Client: My target is the DUF5615 domain-containing protein from Nostoc sp. PCC 7107: MFWAYLELRLSRTGLSDEEQLAISTEQQRVFYTFNVSDFCQLHSLYIIEKRIHSGIVISTQDYSIGEQMRRVLKLMTTKSAENMENQLVFLSAYPEE

My starting minibinder is: MTKEQKEKILKAIDKTEKFVKELRRKYPNDPSIEGLVYSKILEIAFETLAEITGKPDFRIIANVDDFFKNQPLSEKVKKIIEAFKKLLKEN

The two are predicted to dock like this:
Amino acid sequence: MFWAYLELRLSRTGLSDEEQLAISTEQQRVFYTFNVSDFCQLHSLYIIEKRIHSGIVISTQDYSIGEQMRRVLKLMTTKSAENMENQLVFLSAYPEE
Amino acid sequence: MTKEQKEKILKAIDKTEKFVKELRRKYPNDPSIEGLVYSKILEIAFETLAEITGKPDFRIIANVDDFFKNQPLSEKVKKIIEAFKKLLKEN
């Protein structure tokens, strides 16, 4: 069952960061990335231009998978999906238990 | 943790294991595939977390594949499954 995998690959290859954020916003999905610099800049541009996105979560490859999961769990118990609109958050602000 | 929440975690483990088994059967030596599926496996985990917190509309697209292109998929899957099992045991 790899049709979702192929769609994921097609949606990411040849798309800019701005295009990827626009797609996640159209789907009302929060965008999760390790790419701090590019998405902090893109978020600032959205705010200046009064554009809407569905939220950005900045994580790091330094977190183990378990740490990422625990911190995302904390984020979800703290914020709603609606609260994520136009927000860029750092996963480091959501400590593991 | 409720019985229903524990069942969702067990389902996620099974879904992840079945996905990896199918992937390896179809693409046994394609390292570019391992990079692409890490984000997908992480999205499965986050979807499960959204369900157990009662916020299924908190949907996440992960784009982290470029950071893991050269890492073995089995280690990523093992760590996701270990993290799920730790959640089960802490409750």

Where does it sit?

Consultant: Its second helix lies against target Ile65, Met69, Val72, Leu73 and Met76, while its strand pairs with the backbone of target Val30 and Tyr32. Its first helix touches target Phe2. All structures and binding effects here are computed by a model, not measured in a laboratory.

Client: What does F58V do? Binder loop residue Phe58 nestles among target Val30, Leu75, Met76, Ser80, Ala81 and Met84.

Consultant: Computed binding goes down. Valine reaches only target Met76 and Ser80, probably leaving this largely hydrophobic pocket underfilled.

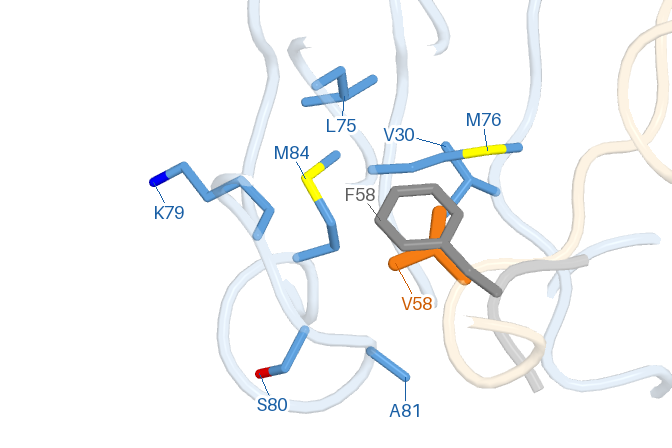
F58V beside target Val30, Met76 and Met84, with the old side chain gray, the new one orange and target residues blue. Dashes in these pictures mark polar contacts in a single prediction; the text follows the consensus of the predictions, so the two can differ.

Client: And T53I+F67K+K76E? Binder Thr53 touches target Met76, Phe67 meets target Phe34 and Gln61, and Lys76 grazes target Ile65.

Consultant: The prediction is about level, so the starting design remains the running best. Ile53 adds target Leu73, Lys67 trades target Gln61 for Asn35, and Glu76 rests against target Ile65. Binder Lys55 and Phe68 lose contacts, perhaps offsetting those additions.

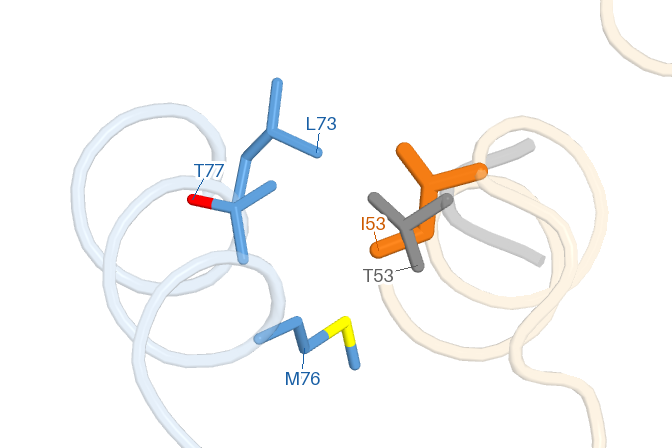
T53I near target Leu73, Met76 and Thr77.

Client: What about F58Y+R59L+F68V? Binder Phe58 fills its pocket, Arg59 hydrogen-bonds to target Gln27's backbone near the like-charged Arg29, and Phe68 touches target Phe34.

Consultant: Computed binding hardly moves. Tyr58 keeps much of the pocket and hydrogen-bonds to target Lys79's backbone, so another aromatic ring seems tolerable. Leu59 preserves strand pairing, shedding both the charge repulsion and the Gln27 bond. Val68 only brushes target Phe34.

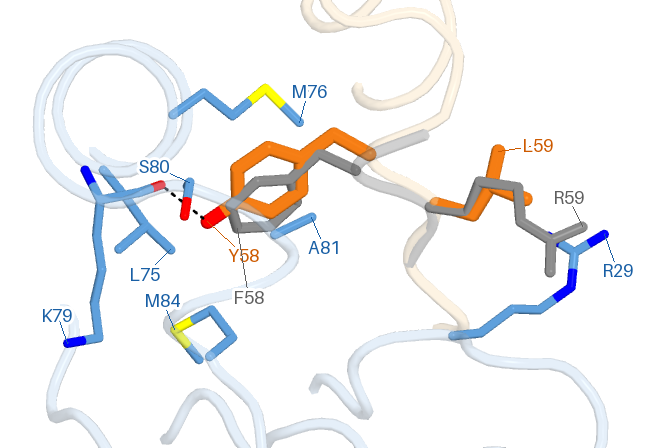
F58Y+R59L with target Arg29, Met76, Lys79 and Met84.

Client: K26R? Binder Lys26, in the first helix, has no lasting contact with the target.

Consultant: It is a predicted tie. Arginine reaches target Trp3, but this peripheral contact apparently adds little.

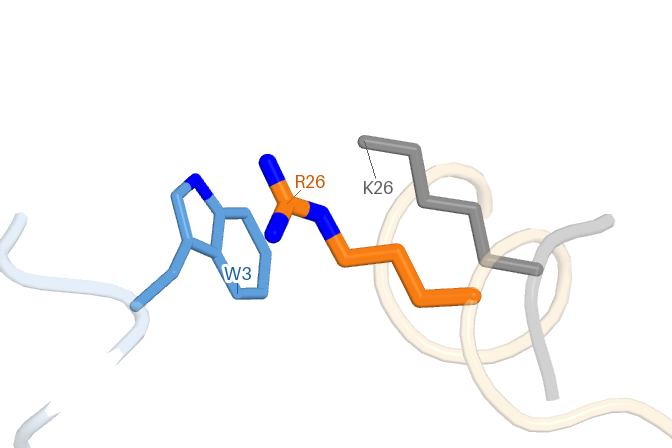
K26R near target Trp3, with the old binder overlaid on the new pose.

Client: I33T? Binder Ile33, in the second helix, also lacks a consistent partner.

Consultant: There is no clear predicted change. Threonine touches target Leu10, while binder Thr53 loses target Met76. Neither difference seems decisive.

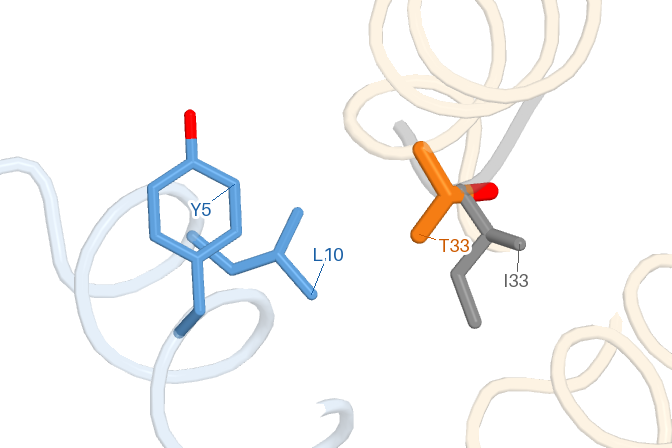
I33T near target Tyr5 and Leu10.

Client: How about L49R+A50E+R59A? Binder Leu49 covers target Met69, Val72 and Leu73, Ala50 touches target Met76, and Arg59 lies along target Arg29.

Consultant: This mutant comes out behind in the prediction, and the binder repositions. Arg49 meets target Met76 instead, Glu50 forms a salt bridge with target Arg29, and Ala59 keeps the strand pairing. Placing charges against a hydrophobic surface may cost more than the bridge returns, though no mutation is isolated.

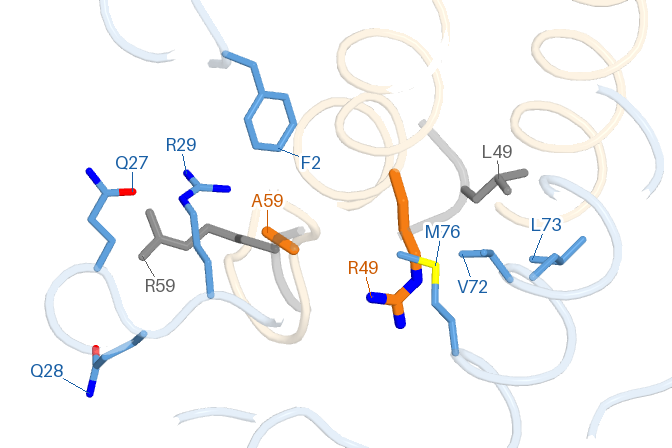
R59A and L49R with target Arg29, Val72, Leu73 and Met76.

Client: E22D+T53E+F68Y? Binder Glu22 touches target Phe2, Thr53 target Met76, and Phe68 target Phe34.

Consultant: That brings a predicted gain and becomes the running best, carrying all three mutations forward. Asp22 keeps target Phe2. Glu53 stretches across target Leu73 and Met76 to hydrogen-bond with Thr77. Tyr68 retains target Phe34 and hydrogen-bonds to Gln68. Adding polar bonds while preserving nonpolar contact plausibly helps, but the credit belongs to the combination.

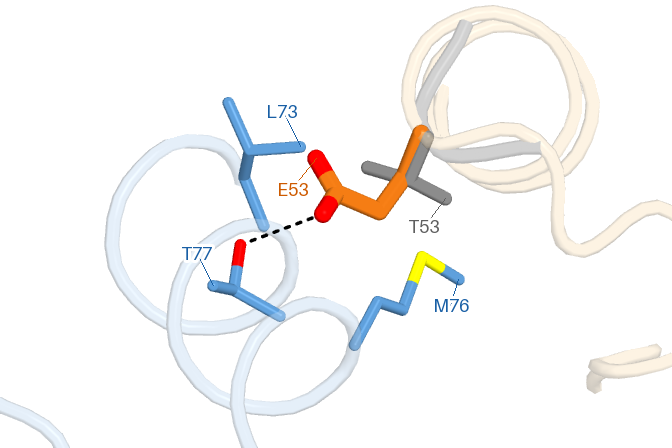
T53E beside target Leu73, Met76 and Thr77.

Client: On that design, A62M? Binder Ala62 sits in the strand against target Tyr32.

Consultant: Computed binding falls. Methionine keeps target Tyr32 and gains a backbone hydrogen bond to target Arg9. However, binder Val64 loses target Tyr32 and Phe34, and binder Asp65 loses its salt bridge to target Arg9. The longer side chain may unsettle the adjoining loop.

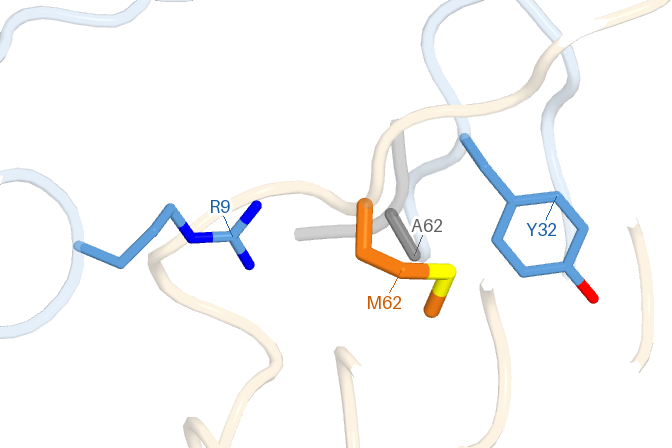
A62M with target Arg9 and Tyr32.

Client: D22S+I33L+K79P? Here binder Asp22 touches target Phe2, Ile33 target Leu6, and Lys79 target Ile65.

Consultant: The result is a predicted loss. Ser22 switches to target Met1 and Leu33 to target Tyr5, while Pro79 keeps target Ile65. The contacts offer little explanation, although proline could distort the binder's third helix.

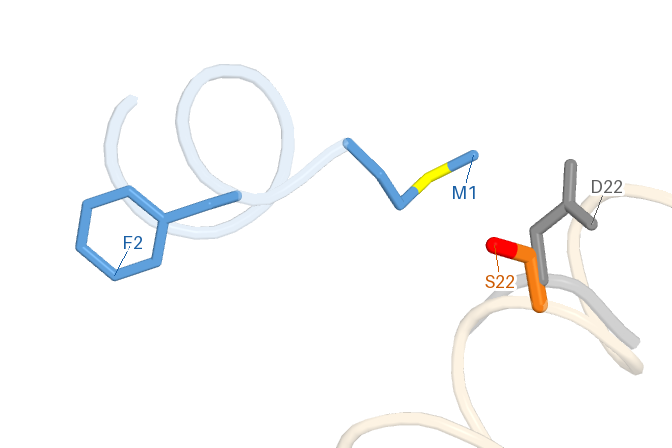
D22S near target Met1 and Phe2.

Client: D22E+L49I+A62S? Binder Asp22 meets target Phe2, Leu49 target Met69 and Leu73, and Ala62 target Tyr32.

Consultant: It trails the running best in the prediction. Glu22 just skims target Trp3, Ile49 keeps leucine's partners, and Ser62 retains target Tyr32 while its backbone bonds to target Arg9. Binder Glu53 loses target Met76, which binder Ile60 picks up. These modest rearrangements reveal no clear cause.

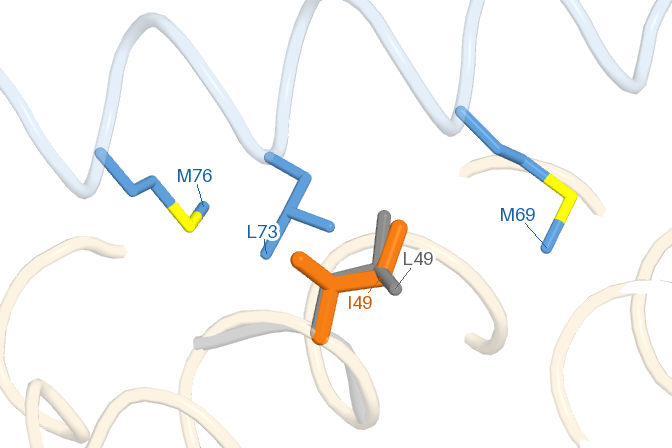
L49I with target Met69, Leu73 and Met76.

Client: What about D22L alone, replacing the binder aspartate against target Phe2?

Consultant: Computed binding drops. Leucine contacts target Trp3 instead. Why that hurts is unclear, but hydrophobicity alone is apparently not enough beside these aromatic residues.

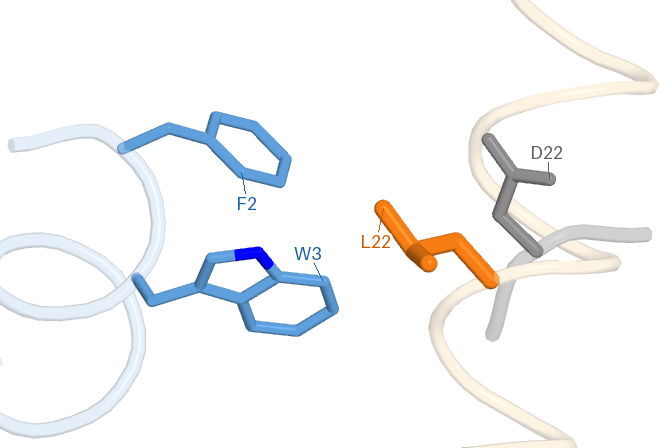
D22L near target Phe2 and Trp3.

Client: L49Y+F58W+N63S? Binder Leu49 lies on target Met69 and Leu73, Phe58 occupies its pocket, and Asn63 touches target Phe31 and hydrogen-bonds to Gln20.

Consultant: The predicted loss is large. Tyr49 spreads onto target Val72 and Met76 and bonds to Met69's backbone. Trp58 stays in the pocket, bonding to target Lys79's backbone, while Ser63 gives up target Gln20. The binder shifts and loses contacts near the target's N-terminus, so the bulkier rings may be forcing a poorer overall fit.

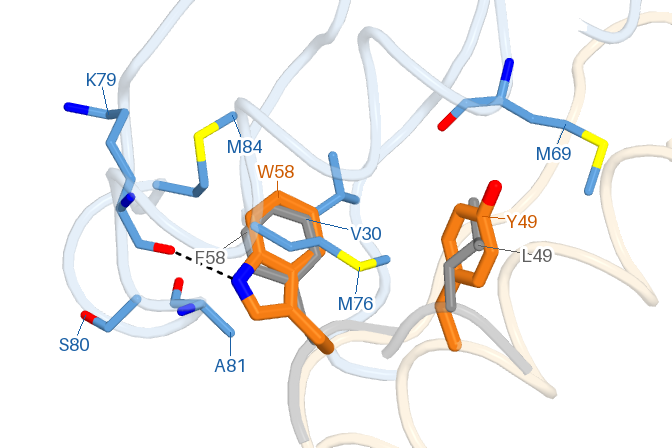
F58W and L49Y among target Val30, Met69, Met76 and Met84.

Client: L49A+I60F+V64L? Besides Leu49 on target Met69 and Leu73, this replaces binder Ile60 on target Tyr32 and Val64 on target Tyr32, Thr33 and Phe34.

Consultant: The prediction puts it behind. Ala49 loses target Met69, and Leu64 keeps valine's partners. Phe60 extends to target Val30, Val72 and Met76, while binder Glu53 loses target Met76 and its Thr77 hydrogen bond. The added ring may not compensate for the second helix's lost contacts.

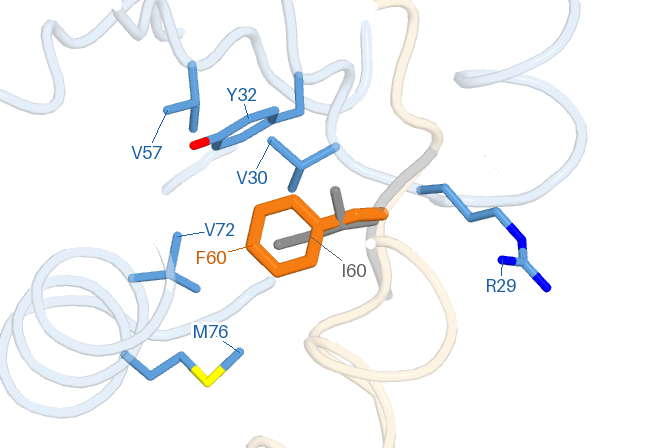
I60F among target Val30, Tyr32, Val72 and Met76.

Client: K26M? In the running best, binder Lys26 touches target Trp3.

Consultant: Computed binding is essentially unchanged. Methionine moves to target Met1. Together with K26R, this suggests a position fairly indifferent to charge.

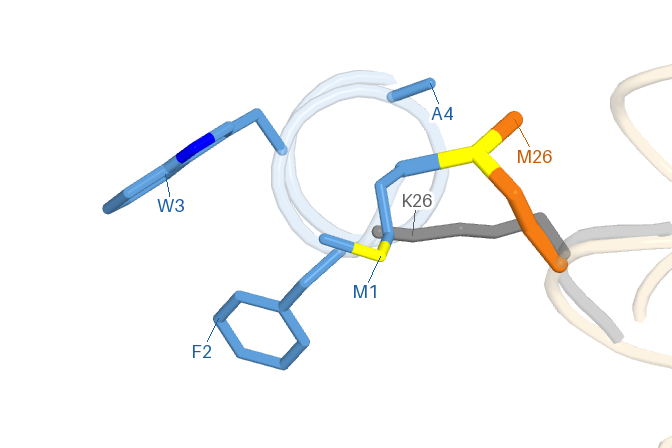
K26M near target Met1, Phe2 and Trp3.

Client: S32E? Binder Ser32, early in the second helix, makes no sustained target contact.

Consultant: This comes out ahead in the prediction and becomes the running best. Glutamate has no stable partner either, but the binder settles differently. Its first helix gives up contacts with target Phe2, Trp3 and Leu6, bringing Ile9 onto target Leu73, and Ile13 and Thr16 onto target Met69. Covering that hydrophobic patch may explain the gain, though the contacts don't show how glutamate prompts the move.

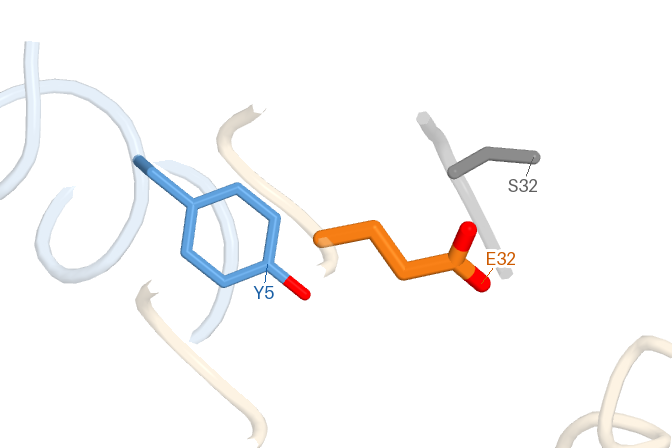
S32E near target Tyr5, with the old binder overlaid on the new pose.

Client: From there, A12V+E17T+K69I? Binder Ala12 grazes target Met69, Glu17 hydrogen-bonds to target Gly66's backbone, and Lys69 brushes target Ile23.

Consultant: Computed binding goes down sharply. None of the replacements holds a target contact, and the binder moves, its first helix leaving target Met69 and Leu73. The shorter Thr17 may fail to anchor that helix, but the other mutations could contribute.

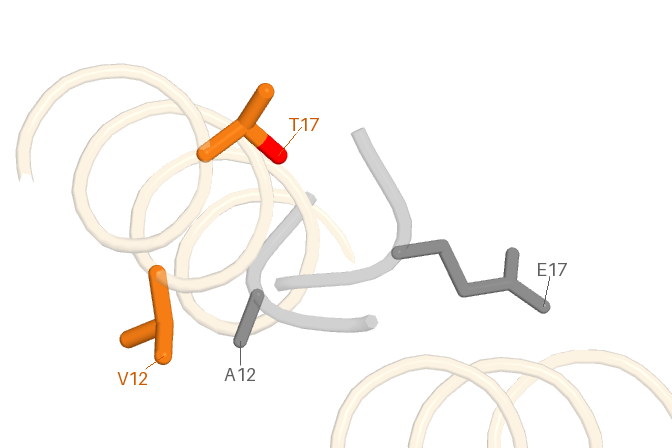
E17T and A12V, with the old binder overlaid on the new pose and no target residue close enough to draw.

Client: K55A+I61L+F67D? Binder Lys55 hydrogen-bonds to target Met76's backbone, Ile61 lies against target Ser24, Arg29 and Phe31, and Phe67 now has no regular partner.

Consultant: It finishes far behind in the prediction. Ala55 loses the bond, Leu61 keeps isoleucine's contacts and strand pairing, and Asp67 touches target Phe34 and Gln61. Again the binder shifts and its first helix leaves target Met69 and Leu73. That probably matters, though no single mutation can be blamed.

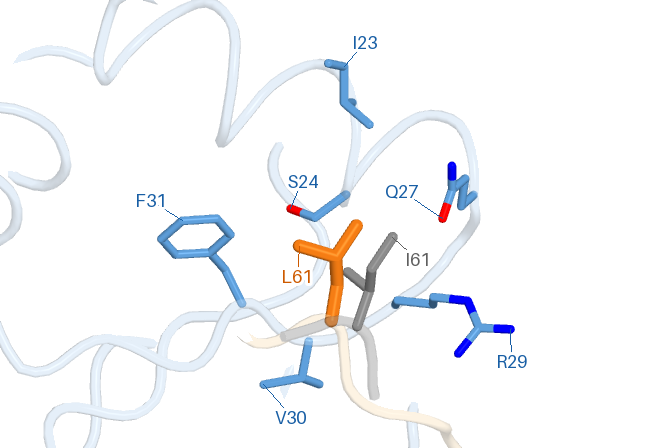
I61L with target Ser24, Arg29, Val30 and Phe31.

Client: Which design is best overall?

Consultant: The one carrying E22D+S32E+T53E+F68Y. It is far ahead of the start in predicted binding, and its modelled interface is confident: MTKEQKEKILKAIDKTEKFVKDLRRKYPNDPEIEGLVYSKILEIAFETLAEIEGKPDFRIIANVDDFYKNQPLSEKVKKIIEAFKKLLKEN

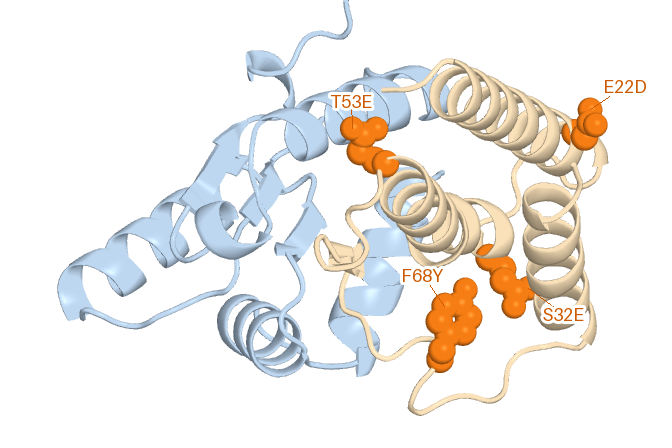
The final complex, with the target pale blue, the binder pale orange and side chains that differ from the start as orange spheres.

Client: So what does this target want from a binder?

Consultant: The predictions favor nonpolar coverage of target Met69, Val72, Leu73 and Met76, supplied by binder Ile9, Ile13, Phe46, Leu49 and Ala50. They favor a phenylalanine-sized ring at binder position 58, and a strand whose Arg59, Ile61 and Asn63 pair with target Val30 and Tyr32, with small Ala62 alongside.

Around that core, the best model has binder Glu17 and Lys55 bonding to target backbone, and Glu43 and Asp65 forming salt bridges with target Arg29 and Arg9. Binder Glu32 seems to help indirectly. Glu53 borders target Leu73 and Thr77, though its benefit is never separated from that of Asp22 and Tyr68, which both end up outside the interface.

The predictions argue against valine at binder position 58, methionine at 62, leucine at 22, and changes that pull the first helix off target Met69 and Leu73. Every mutant replacing binder Leu49 also loses predicted binding, although always alongside other mutations.